# Substitutions in a nanobody against a plasmid stabilization protein

The target was a plasmid stabilization protein from Gammaproteobacteria.

Target sequence: MQIRYEKKLLKDIKKLNNDKLKQKLKTIFELFETQNTMETIQNIKKLKSHENYYRLKISDYRLGFHYQNNIITIIRILHRKDIYKKFP

Starting nanobody (VHH), numbered sequentially: QVQLQESGGGLVQAGGSLRLSCAASGSTDDIIGMGWYRQAPGKEREFVATINFLGRTKYADSVKGRFTISRDNAKNTVYLQMNSLKPEDTAVYYCAVALARLFAPPGDVYYWGQGTQVTVSS

The predicted pose of the binder on its target:
Amino acid sequence: MQIRYEKKLLKDIKKLNNDKLKQKLKTIFELFETQNTMETIQNIKKLKSHENYYRLKISDYRLGFHYQNNIITIIRILHRKDIYKKFP
Amino acid sequence: QVQLQESGGGLVQAGGSLRLSCAASGSTDDIIGMGWYRQAPGKEREFVATINFLGRTKYADSVKGRFTISRDNAKNTVYLQMNSLKPEDTAVYYCAVALARLFAPPGDVYYWGQGTQVTVSS
């Protein structure tokens, strides 16, 4: 799949002090890039209120992204308590 | 806007080594990837190597095992260590930077350096 990164994601990553989380993100982004579909990727939920918006669970964090036309746009990486307020 | 300053090109004998550097300045907060492309006379510009903001590297098949890309995140500087150079590596080498939201799928580059000549003599 094609992958894109939003400016907000870069700001979110700079705020993280969690090297384990950053390594998990690297693995997940590589997986997105190599897979032809999201169906092979675990822990994804579709947002009911916003078409083509998804979140992926990574421990206490949520990766917020948009998926349409084989393009994944990574938008946010937020704590689970913040994702519903700040994403999309 | 991003400004790119390249250095390290030159003339070297086959089997030799060179190290290219490219420092990015200006609006660097949105950089998602940095890399190198090259263009030999009469040929199209070709991909050499990239490194993304999380440290993932990619290489053209023609340079794998001989070239190593690395990045100093604090300095927004990318390096290309070129070992075991061949006359076929002779080209102008261009630094390339991709920005968030402007970075198209792999292969699309937003900003280019002016290029540095690498000449490998037999």

All structures and binding outcomes were computed predictions, not measurements.

## R56S

Following R56S, the binder was predicted to bind more tightly, and the variant became the running best. In CDR2, arginine had lain against target E30 and formed a salt bridge with target E33. Serine gave up that bridge but hydrogen-bonded to E30, suggesting that a short polar group suited this acidic helix face.

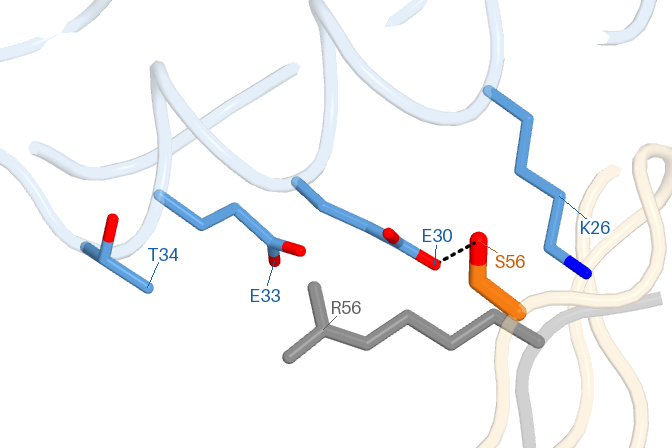
R56S near target E30 and E33, with the old side chain gray, the new one orange and target residues blue. Only one of the repeated predictions is pictured each time, with dashes for its possible hydrogen bonds; the discussion ignores those that don't recur across predictions.

## L54Q

Modelled with the target, the L54Q variant seemed a far weaker binder and was dropped. The CDR2 leucine had nestled against target L25, K26 and F29, whereas the variant could not be placed reliably. A polar amide probably suited this largely nonpolar patch poorly.

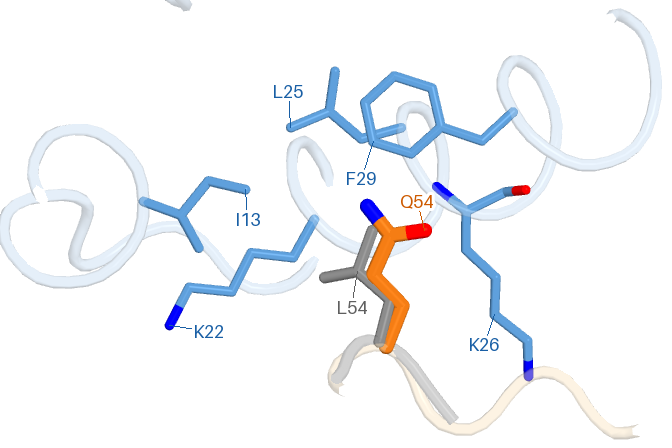
L54Q, overlaid on the earlier pose, near target L25, K26 and F29.

## L102D and F103N

L102D with F103N was a predicted improvement, and both were carried forward. In CDR3, L102 had only grazed target E6 and K7; aspartate settled against K7, plausibly helped by opposite charge. N103 lost phenylalanine's backbone hydrogen bond to target E6 and its packing against E6, H66, T73 and I75. Neither substitution could be credited alone.

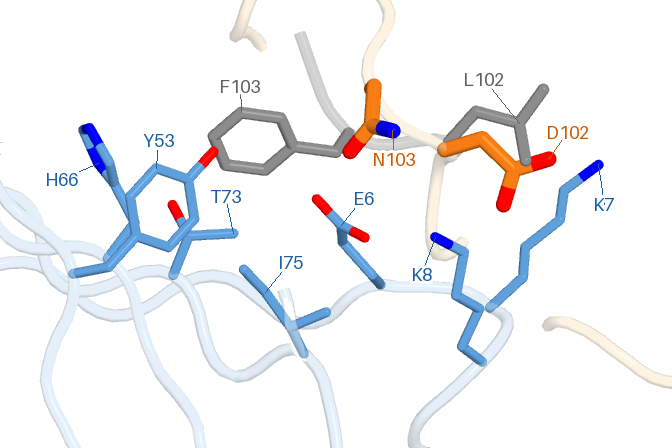
L102D and F103N near target E6, K7, H66, T73 and I75.

## I31M, L54D, A100Y and G107Q

Together, I31M, L54D, A100Y and G107Q were computed to be highly unfavorable for binding and were discarded. Binder I31 and G107 had been peripheral, while A100 had rested against target K7 and L10. No dependable pose emerged. Charge at the nonpolar site of binder L54 was a likely cause, although the bulky tyrosine may have contributed.

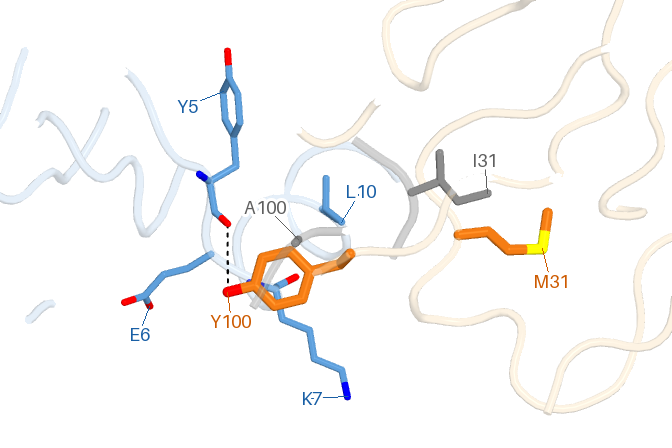
A100Y and I31M near target Y5, E6, K7 and L10.

## D30Y and S56D

For the D30Y and S56D variant, the modelled interface bound worse, and the running best stood. In CDR1, tyrosine spread over target K7, L10 and K11 but forfeited the salt bridge to K7, while binder D29 lost its bridge to target K14. D56 replaced serine's hydrogen bond with a presumably repulsive charge near target E30 and E33.

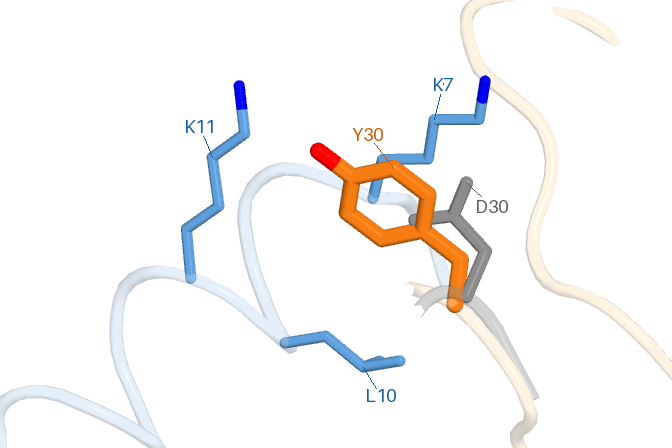
D30Y near target K7, L10 and K11.

## F53L and G107K

Following F53L and G107K, the binder was expected to bind far less tightly, and neither was kept. F53 in CDR2 had spanned target Y5, L10 and I13; leucine reached only Y5. Binder position 107 remained marginal, and P106 gained packing against target R4 and I71. Reduced hydrophobic coverage at position 53 seemed the likelier explanation.

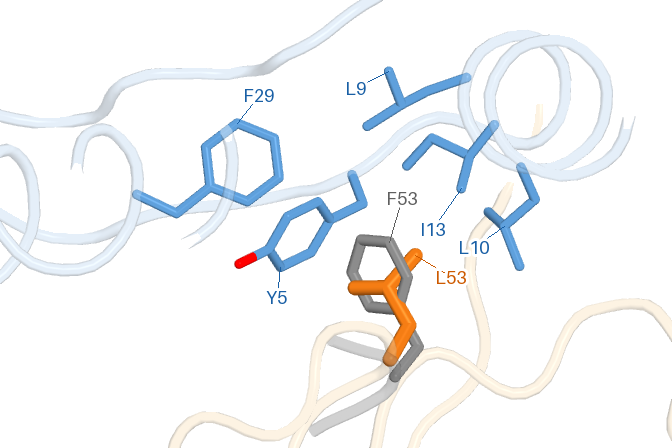
F53L near target Y5, L10 and I13.

## R101L and N103Y

In the model, the R101L and N103Y variant seemed about equal as a binder and was not adopted. Where R101 had made glancing contact, L101 formed backbone-to-backbone hydrogen bonds with target Y5 and K7, and binder D102 gained a salt bridge to K7. Position 103 stayed peripheral. The contacts did not explain the lack of benefit.

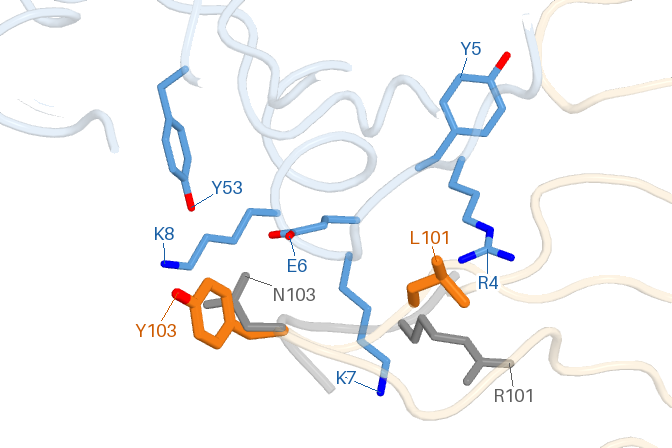
R101L and N103Y near target Y5, E6, K7 and Y53.

## P106A

P106A was predicted to be a neutral change and was not retained. The CDR3 proline had merely brushed target R4, and alanine made no persistent contact, so there was apparently little to lose.

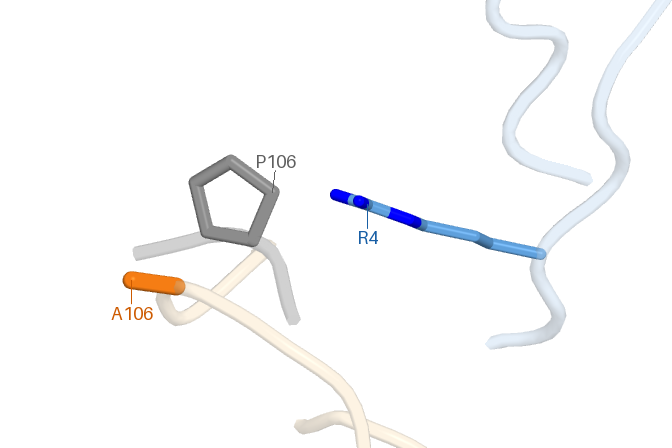
P106A near target R4.

## L54I and K58N

L54I with K58N was computed to be strongly unfavorable for binding and was rejected. Isoleucine still met target L25, K26 and F29, but N58 in CDR2 lost lysine's salt bridge to target E33. That loss may have been responsible, though a poorer fit of the β-branched isoleucine could not be excluded.

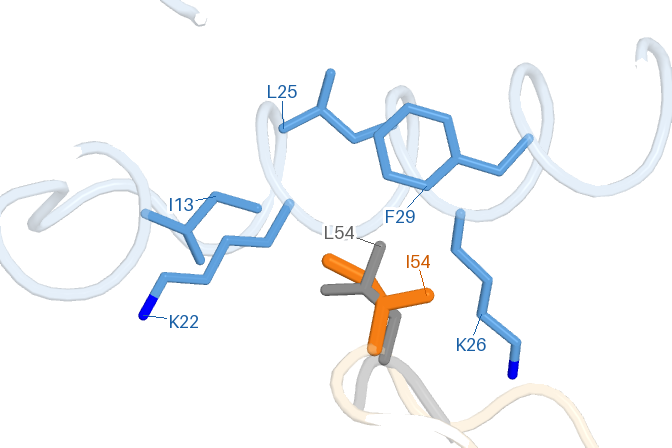
L54I near target L25, K26 and F29.

## I32V, A98E, A104V and P106G

With I32V, A98E, A104V and P106G, the interface was predicted to bind better, and all were carried forward. V32 in CDR1 preserved packing against target Y5 and L10. In CDR3, E98 just reached target I3, while V104 and G106 made no lasting contact.

Elsewhere, binder R101 gained a backbone hydrogen bond with target K7 and packed against target R4 despite their like charges, and binder D29 lost its bridge to target K14. The benefit may have reflected a resettled CDR3, but no substitution was isolated.

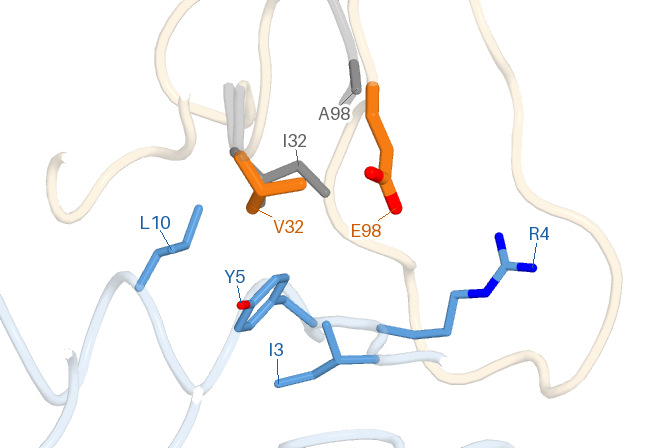
I32V and A98E near target I3, R4, Y5 and L10.

## D30E

Following D30E, the binder was expected to bind about as tightly as the running best, which was retained. Both acids lay against target K7 and formed a salt bridge with it, so the extra methylene apparently mattered little.

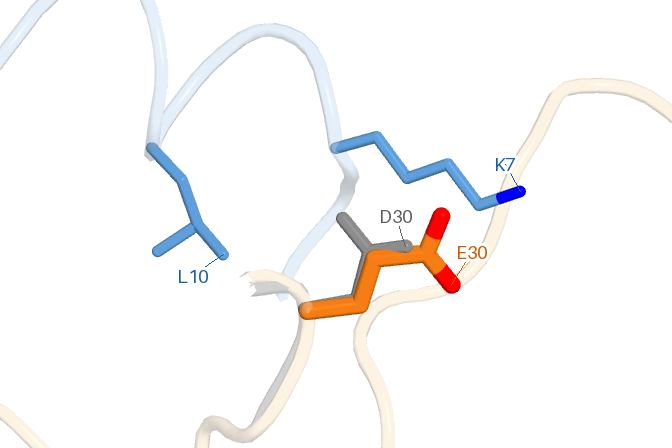
D30E near target K7 and L10.

## F53W and S56Y

The F53W and S56Y variant, modelled in complex, appeared a much weaker binder and was set aside. Tryptophan kept phenylalanine's contacts with target Y5, L10 and I13. Tyrosine leaned on target E30 and E33 without serine's hydrogen bond. The missing bond, or added bulk at either position, could have accounted for the decline.

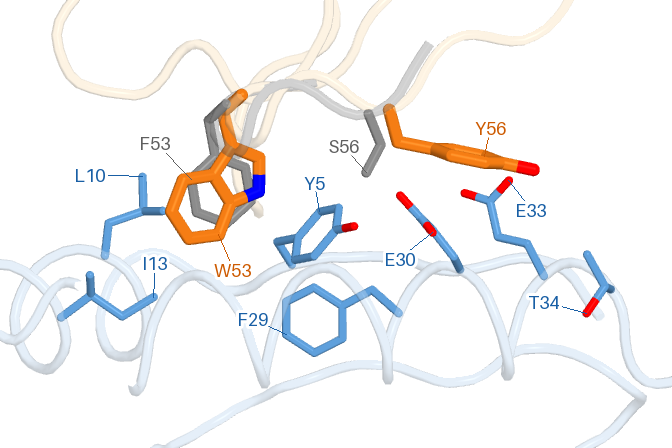
F53W and S56Y near target Y5, L10, I13, E30 and E33.

## S56R

The reversion S56R was a large predicted setback, so serine stayed. Arginine recovered the salt bridge with target E33, but the hydrogen bond to target E30 disappeared and binder L54 lost its packing against target L25. The long side chain may have disturbed the neighbouring hydrophobic contact by more than charge pairing could repay.

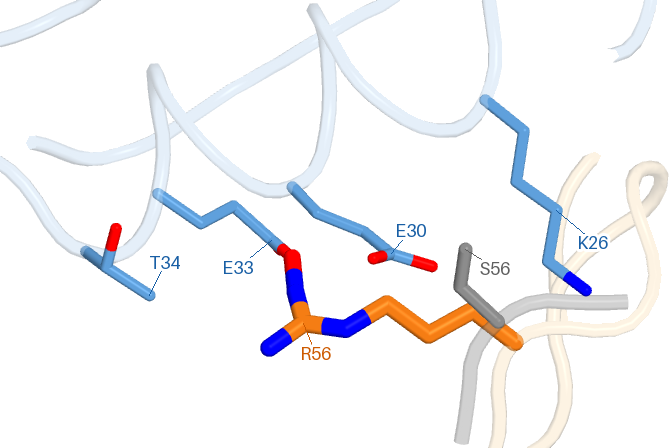
S56R near target K26, E30 and E33.

## A100V and R101G

A100V with R101G was predicted to be unfavorable for binding and was not kept. Valine retained alanine's contacts with target E6, K7 and L10. Glycine lost the packing against target R4 and the backbone hydrogen bonds with Y5 and K7, perhaps through greater flexibility. New contacts from binder D29 to target K14, and from binder L54 to target I13, did not compensate.

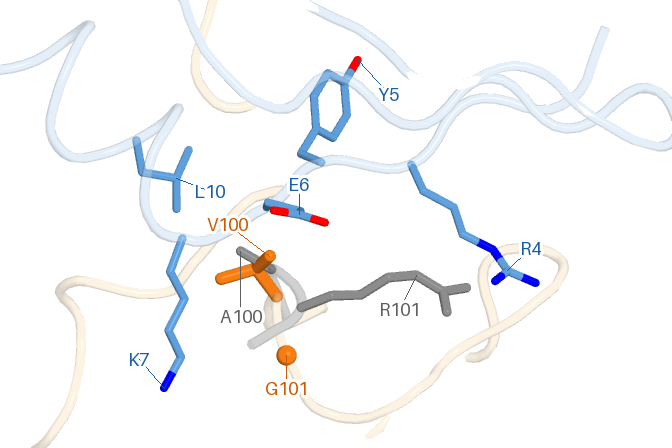
A100V and R101G near target R4, Y5, E6, K7 and L10.

## G33I and P105G

For the G33I and P105G variant, the computed interface bound better, making it the running best. Neither position 33 in CDR1 nor 105 in CDR3 touched the target consistently, before or after. The contacts therefore offered no explanation, although an effect on loop shape was possible.

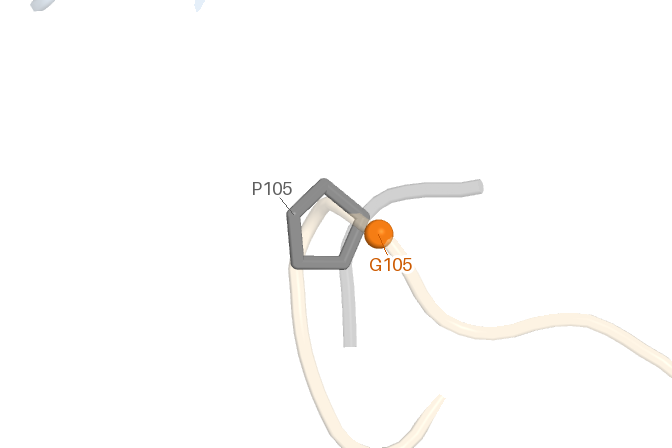
P105G, with no target residue near enough to be drawn.

## D30W

Following D30W, the binder was predicted to bind roughly as tightly as the running best, and aspartate was kept. Tryptophan exchanged the salt bridge to target K7 for broader packing across K7, L10 and K11, seemingly an even trade.

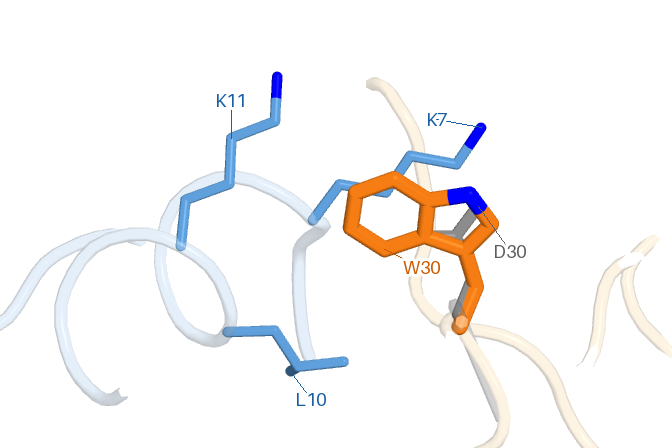
D30W near target K7, L10 and K11.

## F53I

As modelled, the F53I variant seemed a far weaker binder and was discarded. Isoleucine held target L10 and I13 but lost Y5. Binder D29 gained a backbone hydrogen bond to target K14, and binder L54 reached I13, without rescuing the variant. This single substitution suggested that the aromatic ring mattered by spanning the target's strand and helix.

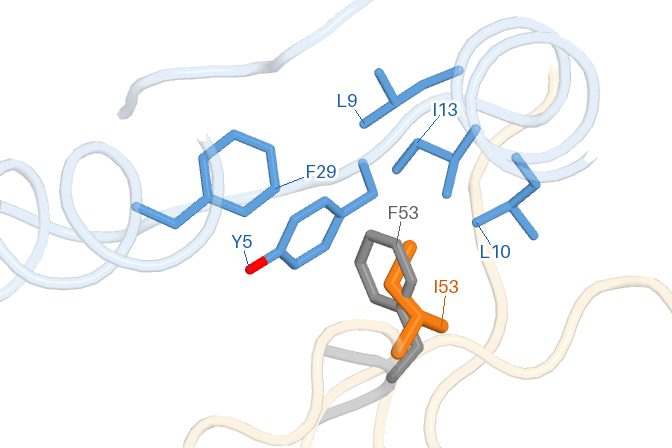
F53I near target Y5, L10 and I13.

## L54I, G55L, S56D and K58Q

The combination of L54I, G55L, S56D and K58Q was a large predicted setback and was not adopted. I54 kept leucine's partners, and L55, like glycine, only skimmed target K26. D56 lost serine's hydrogen bond and brought negative charge near target E30 and E33, while Q58 replaced the salt bridge to E33 with a hydrogen bond and packing. Poorer charge complementarity was a plausible cause.

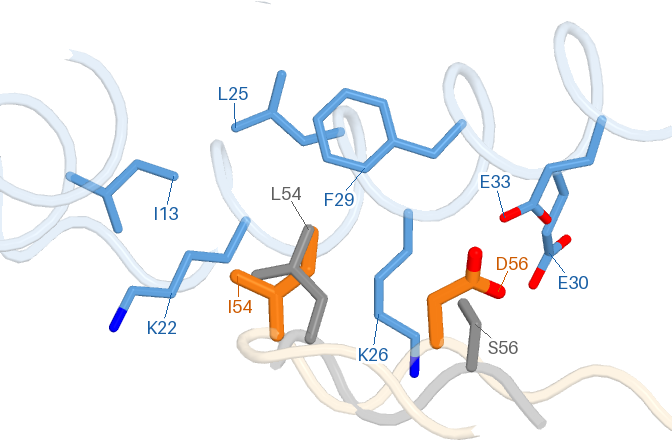
L54I and S56D near target L25, K26, F29, E30 and E33.

## Final design and interface preferences

The best design carried I32V, G33I, R56S, A98E, L102D, F103N, A104V, P105G and P106G. It was predicted to bind far better than the starting nanobody, with a confidently modelled interface.

Final sequence: QVQLQESGGGLVQAGGSLRLSCAASGSTDDIVIMGWYRQAPGKEREFVATINFLGSTKYADSVKGRFTISRDNAKNTVYLQMNSLKPEDTAVYYCAVELARDNVGGGDVYYWGQGTQVTVSS

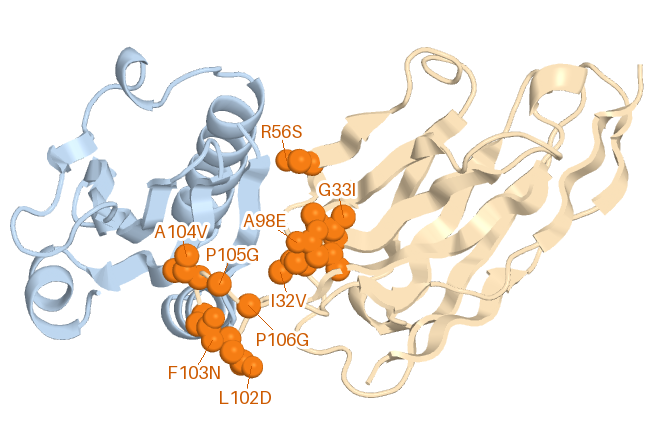
The final complex, with the target pale blue, the binder pale orange and side chains differing from the start as orange spheres.

The predictions favored a hydrophobic centre: binder F53 across target Y5, L10 and I13, an aliphatic residue at binder position 32 beside it, and binder L54 against target L25, K26 and F29. Opposite target E30 and E33, they favored a small hydrogen-bonding serine at 56 and, less certainly, lysine at 58.

Target K7 paired with binder D30 and D102, although position 30 also tolerated glutamate or tryptophan. In CDR3 of the final model, A100 lay against target E6, K7 and L10, the R101 backbone bonded to target Y5 and K7, and V104 made a backbone hydrogen bond to target E6 and touched target H66.

The predictions most clearly disfavored isoleucine at 53, glutamine at 54 and arginine at 56. Other replacements at these positions, loss of lysine at 58 and glycine at 101 also appeared worth avoiding, though they were tried only in combinations.